# Designing a minibinder for the Holliday junction resolvase RuvC

Target sequence: MPIIAIDPGNVQSGYCVIDQKTLRPLEFGKIDNEELLKKLESAVEQGWRWAVIEMVASYGMSVGRDVFDTTVWIGRFYQVLSDQCPVRMLCRIEEKKHICHDSRANDTSIRRALIDRFAAHDLKNGKGTKKKPDFFYGFKADVWAAYALGLTAIENRENDYKFSTT

Starting binder: HREKREEEEIERQYRRLRKQLRGLIDEFDQLQENGGEKISSSTRARFYRALFPLFQPLFKLNHRLRRRREEEEEERRRRR

The structures here are computer models, so read every effect on binding as a prediction, not a measurement.

## The target's Gln79 and Arg88

The binder's Arg22 packs against the target's Gln79 and forms a salt bridge with Asp83, while binder Ile25 rests on target Gly75 and Arg76. True or false: p.Arg22Lys with p.Ile25Leu makes a weaker binder?

False: predicted binding is stronger, and this design becomes the template for the next round. Lys22 loses the salt bridge but keeps its contact with Gln79 and adds a backbone hydrogen bond there. Leu25 also reaches Gln79. Closer packing may help, though neither substitution can take sole credit.

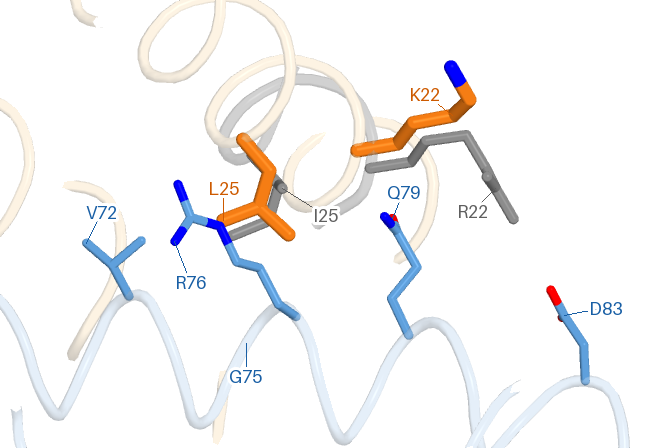
Binder p.Arg22Lys and p.Ile25Leu near target Gly75, Arg76, Gln79 and Asp83, with old side chains gray, new ones orange and target residues blue. These views use one predicted model apiece and draw its polar contacts as dashes; the discussion ignores those that don't recur across predictions.

Phe59, on the binder's second helix, touches the target's Tyr78, Val87, Arg88 and Met89. Does p.Phe59Asp raise binding?

It does in the model, and the template takes it on. Asp59 forms a salt bridge with Arg88 and a hydrogen bond to the Met89 backbone. This strand offers a positive charge and a backbone partner, which probably suit a carboxylate better than a nonpolar ring.

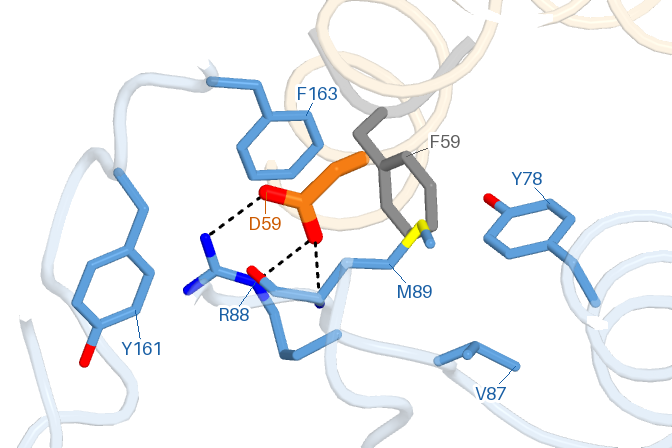
Binder p.Phe59Asp beside target Tyr78, Val87, Arg88 and Met89.

## The middle of the binder's second helix

The binder's Leu51 sits against the target's Thr71 and Val72. Does p.Leu51Glu push affinity up or down?

Far down, by prediction, and no reliable binding arrangement emerges. The likely problem is burying a charge against a largely nonpolar patch.

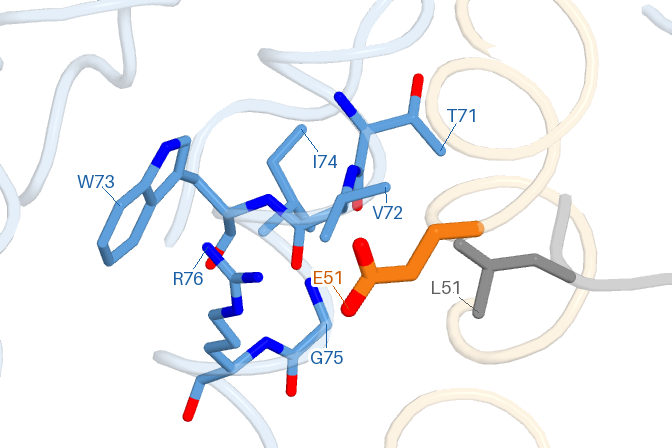
Binder p.Leu51Glu, overlaid on the template's pose, near target Thr71 and Val72.

Binder Lys22 touches target Gln79. Binder Tyr48 hydrogen-bonds to the target's Ser58 and covers Val63, Phe68 and Thr71. What should we expect from p.Lys22Glu with p.Tyr48Pro?

Expect much weaker binding; the model cannot place this binder with confidence. Proline removes the ring and tends to disrupt helices, while glutamate brings a negative charge near the target's Asp83. Either could be responsible.

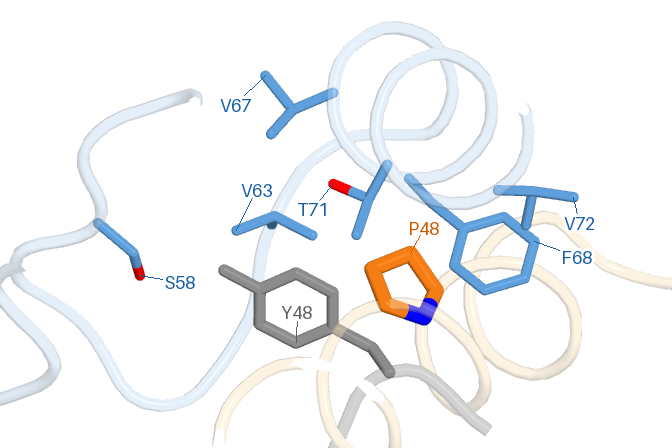
Binder p.Tyr48Pro, overlaid on the template's pose, near target Ser58, Val63, Phe68 and Thr71.

The binder's Phe47 leans on the target's Phe68. Is p.Phe47Trp worth synthesizing for tighter binding?

No, it is predicted to bind worse. Trp47 still touches only Phe68, and binder Arg18 loses its hydrogen bond to target Ser82 while gaining one to Gln79. The larger ring finds no new partner, but the contacts do not clearly explain the decline.

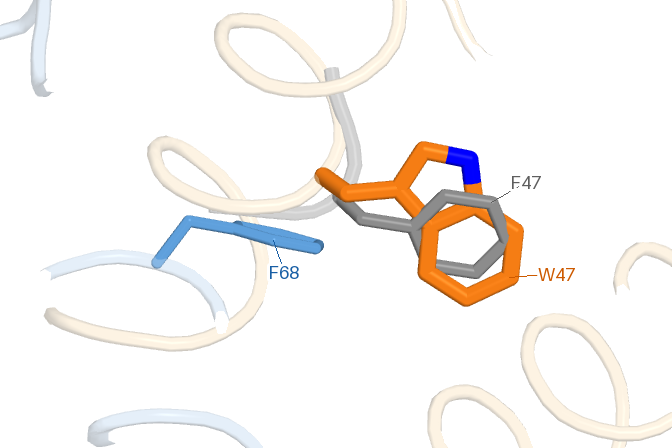
Binder p.Phe47Trp next to target Phe68.

Binder Phe55 nestles among the target's Met55, Ile74, Gly75, Met89 and Phe163. True or false: p.Phe55Leu weakens binding?

True, predicted binding falls. Leu55 keeps the two methionines but no longer reaches Ile74, Gly75 or Phe163. Leucine is hydrophobic too, so the pocket seems to need the size and flat shape of the ring.

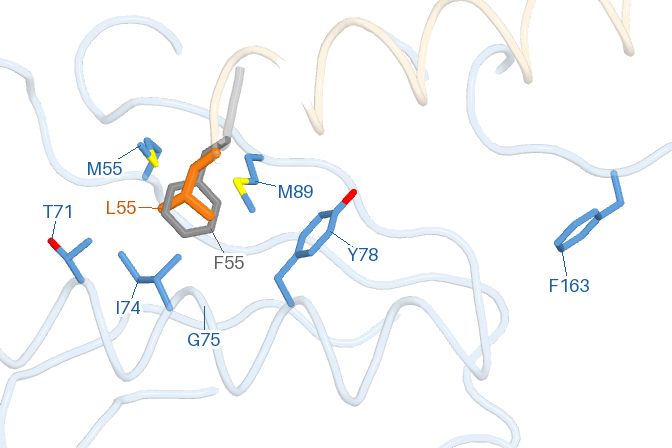
Binder p.Phe55Leu among target Met55, Ile74, Gly75, Met89 and Phe163.

Back at binder Tyr48, which spans the target's Ser58, Val63, Phe68 and Thr71, does p.Tyr48Asn raise binding?

It doesn't; it lowers the computed affinity. Asn48 retains only Phe68. A short polar side chain probably leaves too much of this surface uncovered.

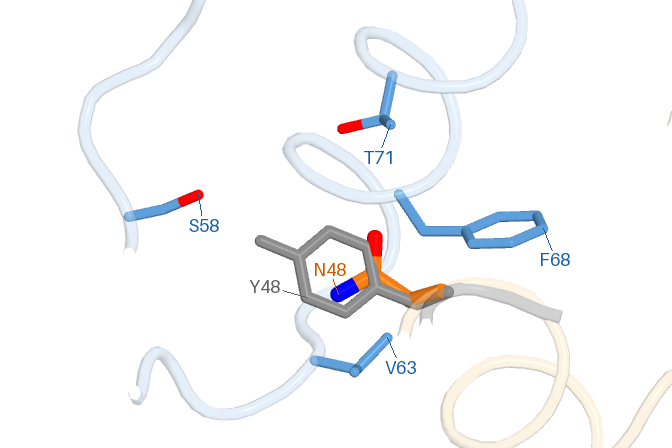
Binder p.Tyr48Asn near target Ser58, Val63, Phe68 and Thr71.

The binder's Tyr14 only grazes the target's Tyr78 and Ser82, while binder Phe55 fills the pocket between target Met55 and Met89. Which way does p.Tyr14Leu with p.Phe55Leu move affinity?

Sharply down in the model. Leu14 makes no lasting contact with the target, and Leu55 again touches just the methionines. The drop exceeds that of p.Phe55Leu alone, suggesting that Tyr14 matters here more than its faint contacts imply.

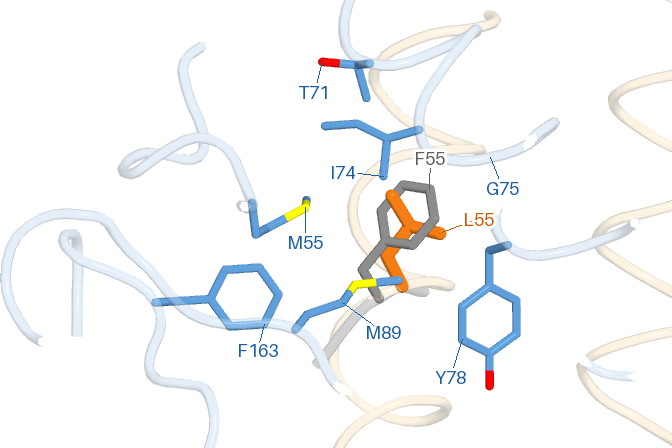
Binder p.Phe55Leu with target Met55, Ile74, Gly75, Met89 and Phe163.

Binder Tyr48 lies across target Val63, Phe68 and Thr71, and binder Phe55 occupies its hydrophobic pocket. What is the expected effect of p.Tyr48Trp with p.Phe55Ile?

Binding is expected to diminish greatly, and no dependable model of the complex results. Tryptophan may be too bulky, or branched isoleucine may fill the pocket poorly. This pair cannot tell us which.

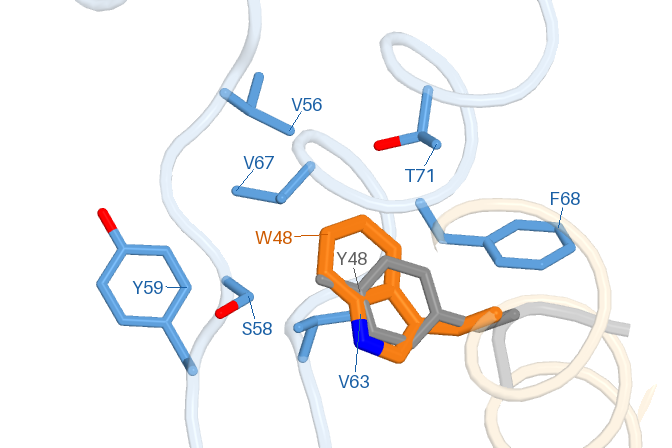
Binder p.Tyr48Trp near target Ser58, Tyr59, Val63, Phe68 and Thr71.

The binder's Leu21 brushes the target's Gly75, Tyr78 and Gln79, and binder Leu51 packs against target Thr71 and Val72. Would p.Leu21Asp with p.Leu51Gly be worth making?

No, predicted binding is far worse, with the binder's placement uncertain. Glycine removes a packing side chain and can loosen a helix, while aspartate puts a charge where a hydrophobic group sat. Both are plausible costs.

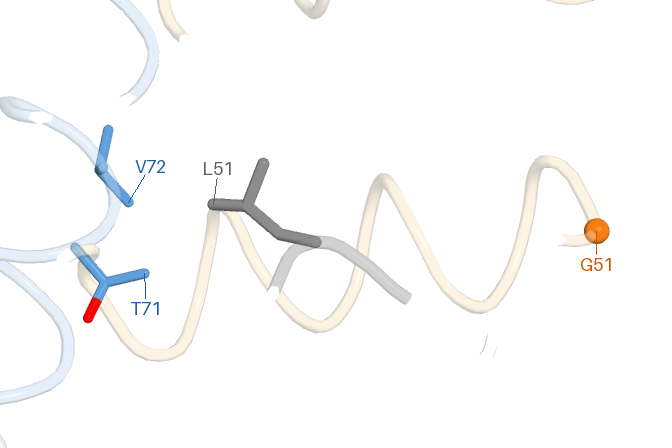
Binder p.Leu51Gly, overlaid on the template's pose, beside target Thr71 and Val72.

## Along the binder's first helix

Binder Arg18 touches the target's Gln79, hydrogen-bonds to Ser82 and pairs with Asp83. True or false: p.Arg18Gln gives a weaker binder?

True, and the predicted loss is large. The binder shifts position, with Gln18 now hydrogen-bonding to the backbone of target Val63, elsewhere on the surface. Arginine's charge and reach appear to hold this helix in place.

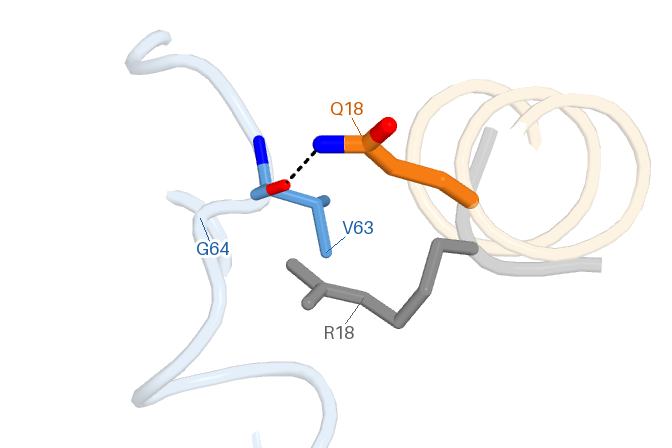
Binder p.Arg18Gln near target Val63 and Gly64, with the old binder overlaid on the new pose.

The binder's Leu25 rests on the target's Gly75 and Arg76. Does p.Leu25Met improve binding?

It doesn't; modelled binding weakens. Met25 keeps both contacts and adds target Val72, while binder Leu58 loses a backbone hydrogen bond to target Tyr78. Flexible methionine may cost more to hold still, but the contacts give no firm explanation.

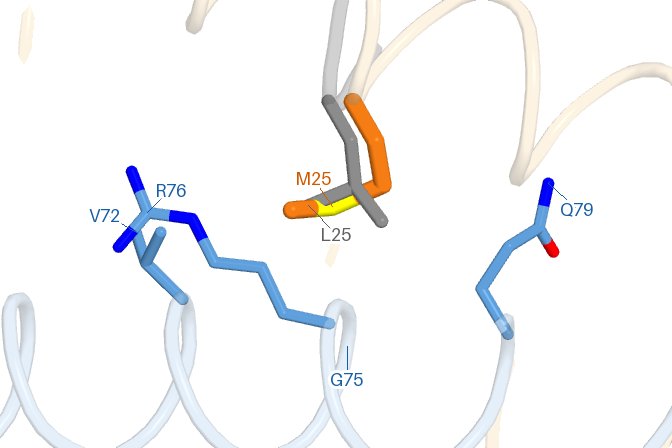
Binder p.Leu25Met near target Val72, Gly75 and Arg76.

Binder Phe28 packs against the target's Phe68 and Val72. Does p.Phe28Tyr send affinity up or down?

Up, according to the prediction, and this becomes the new template. Tyr28 keeps Val72 but lets go of Phe68, and binder Arg44 regains a salt bridge to target Asp69. The hydroxyl has no evident partner, so the benefit may come from small adjustments elsewhere.

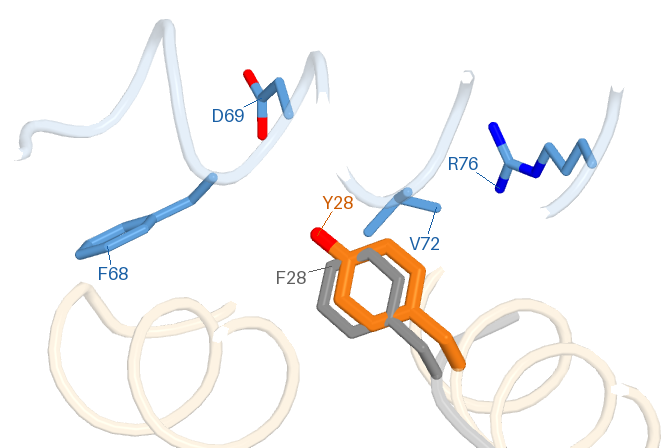
Binder p.Phe28Tyr among target Phe68, Asp69, Val72 and Arg76.

In this template, binder Leu21 touches target Gln79, and binder Arg66 lies against the target's Pro86 and the similarly charged Arg157. What would you expect from p.Leu21Tyr with p.Arg66Asn?

Binding is expected to fall steeply. Tyr21 packs against target Gly75 and Tyr78 and hydrogen-bonds to the Gly75 backbone, while Asn66 keeps only Pro86. Adding a hydrogen bond and easing repulsion both look helpful, so these contacts leave the loss unexplained. Crowding is possible, since binder Leu25 loses target Arg76.

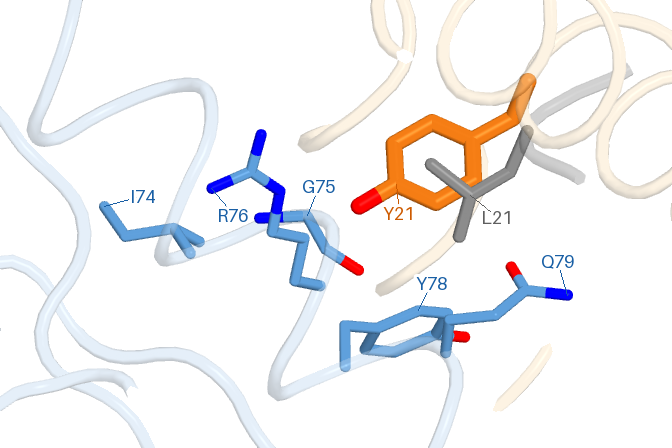
Binder p.Leu21Tyr near target Gly75, Tyr78 and Gln79.

Binder Leu25 covers target Gly75 and Arg76, while binder Asp59 engages the target's Arg88, Met89 and Phe163. Is p.Leu25Ala with p.Asp59Asn worth synthesizing?

No, it is predicted to bind far worse, and the model finds no trustworthy arrangement. Alanine offers less packing surface and neutral asparagine cannot form the Arg88 salt bridge, so two separate sites may suffer at once.

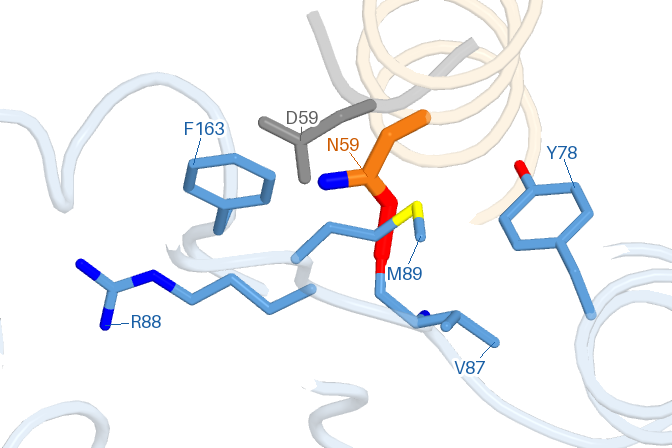
Binder p.Asp59Asn, overlaid on the template's pose, beside target Val87, Arg88, Met89 and Phe163.

## Around the target's Val63 and Phe68

The binder's Ala45 touches the target's Phe68. True or false: p.Ala45Gln weakens binding?

False; predicted binding barely shifts, and the template stays. Gln45 reaches target Ser62 and hydrogen-bonds to the Val63 backbone, while binder Arg44 loses its salt bridge to target Asp69. The gains and losses may cancel.

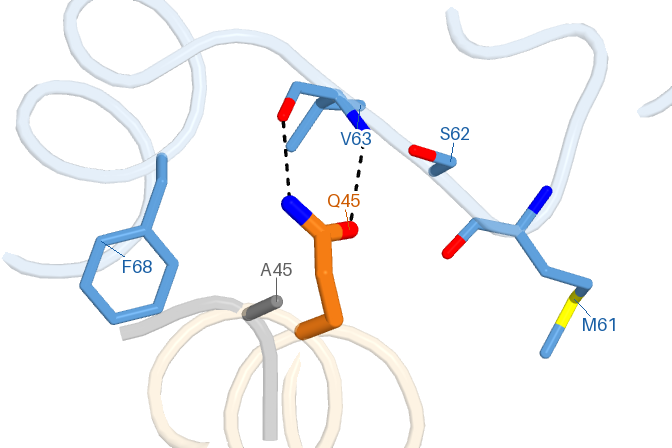
Binder p.Ala45Gln near target Ser62, Val63 and Phe68.

With binder Ala45 on target Phe68 and binder Leu51 on target Thr71 and Val72, does p.Ala45Met with p.Leu51Met raise binding?

It doesn't; computed binding is flat, so neither substitution is kept. Met45 packs against target Ser62 and Val63, and Met51 preserves both of leucine's contacts. Unlike glutamate, methionine seems to supply the nonpolar surface that position 51 needs.

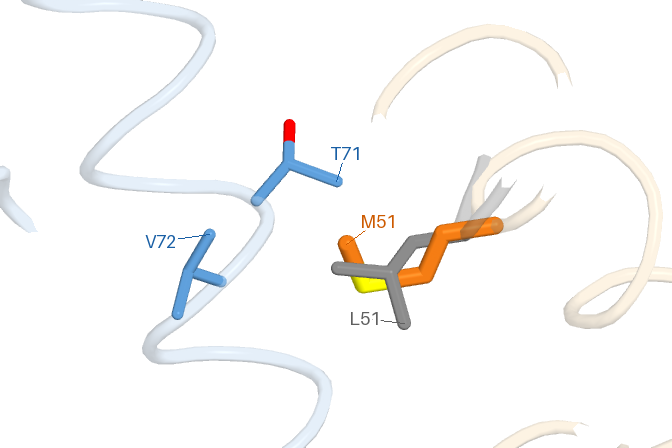
Binder p.Leu51Met against target Thr71 and Val72.

Binder Tyr48 now packs against the target's Tyr59, Val63, Phe68 and Thr71. Does p.Tyr48Gln push affinity up or down?

Down, by a wide predicted margin. Gln48 keeps Val63 and Phe68 and gains a hydrogen bond to the Val63 backbone, but loses Tyr59 and Thr71. As with asparagine, an amide apparently cannot replace the ring's broad packing.

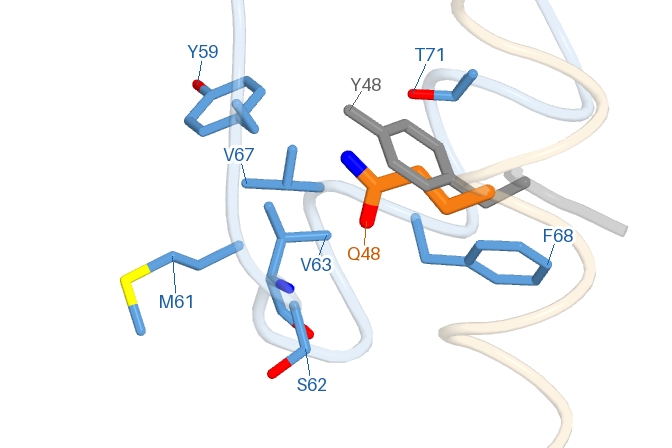
Binder p.Tyr48Gln among target Tyr59, Val63, Phe68 and Thr71.

## The whole interface

The best design carries p.Arg22Lys, p.Ile25Leu, p.Phe28Tyr and p.Phe59Asp. Its interface is confidently modelled, and its predicted binding is far better than the starting binder's.

Final binder: HREKREEEEIERQYRRLRKQLKGLLDEYDQLQENGGEKISSSTRARFYRALFPLFQPLDKLNHRLRRRREEEEEERRRRR

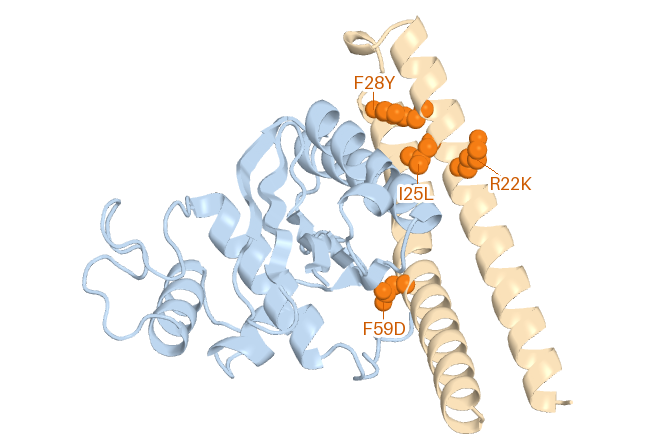
The final complex, with the target pale blue, the binder pale orange and the side chains that differ from the start as orange spheres.

The predictions favor a well-fitted hydrophobic center on the binder's second helix: Tyr48 across target Val63, Phe68 and Thr71, leucine or methionine at 51 against target Thr71 and Val72, and Phe55 between target Met55 and Met89. On the first helix, they favor Leu25 over methionine and Tyr28 over phenylalanine.

Around that center, they favor complementary charges, with binder Arg18 facing target Asp83 and binder Asp59 facing target Arg88 and the Met89 backbone. Binder position 45 is more forgiving, accepting alanine, glutamine or methionine.

The models argue against a negative charge at binder position 51, polar amides at 48, a smaller side chain at 55, tryptophan at 47 and loss of the arginine at 18. An extra hydrogen bond or contact seems a poor trade if it disturbs that packing or those charge pairs.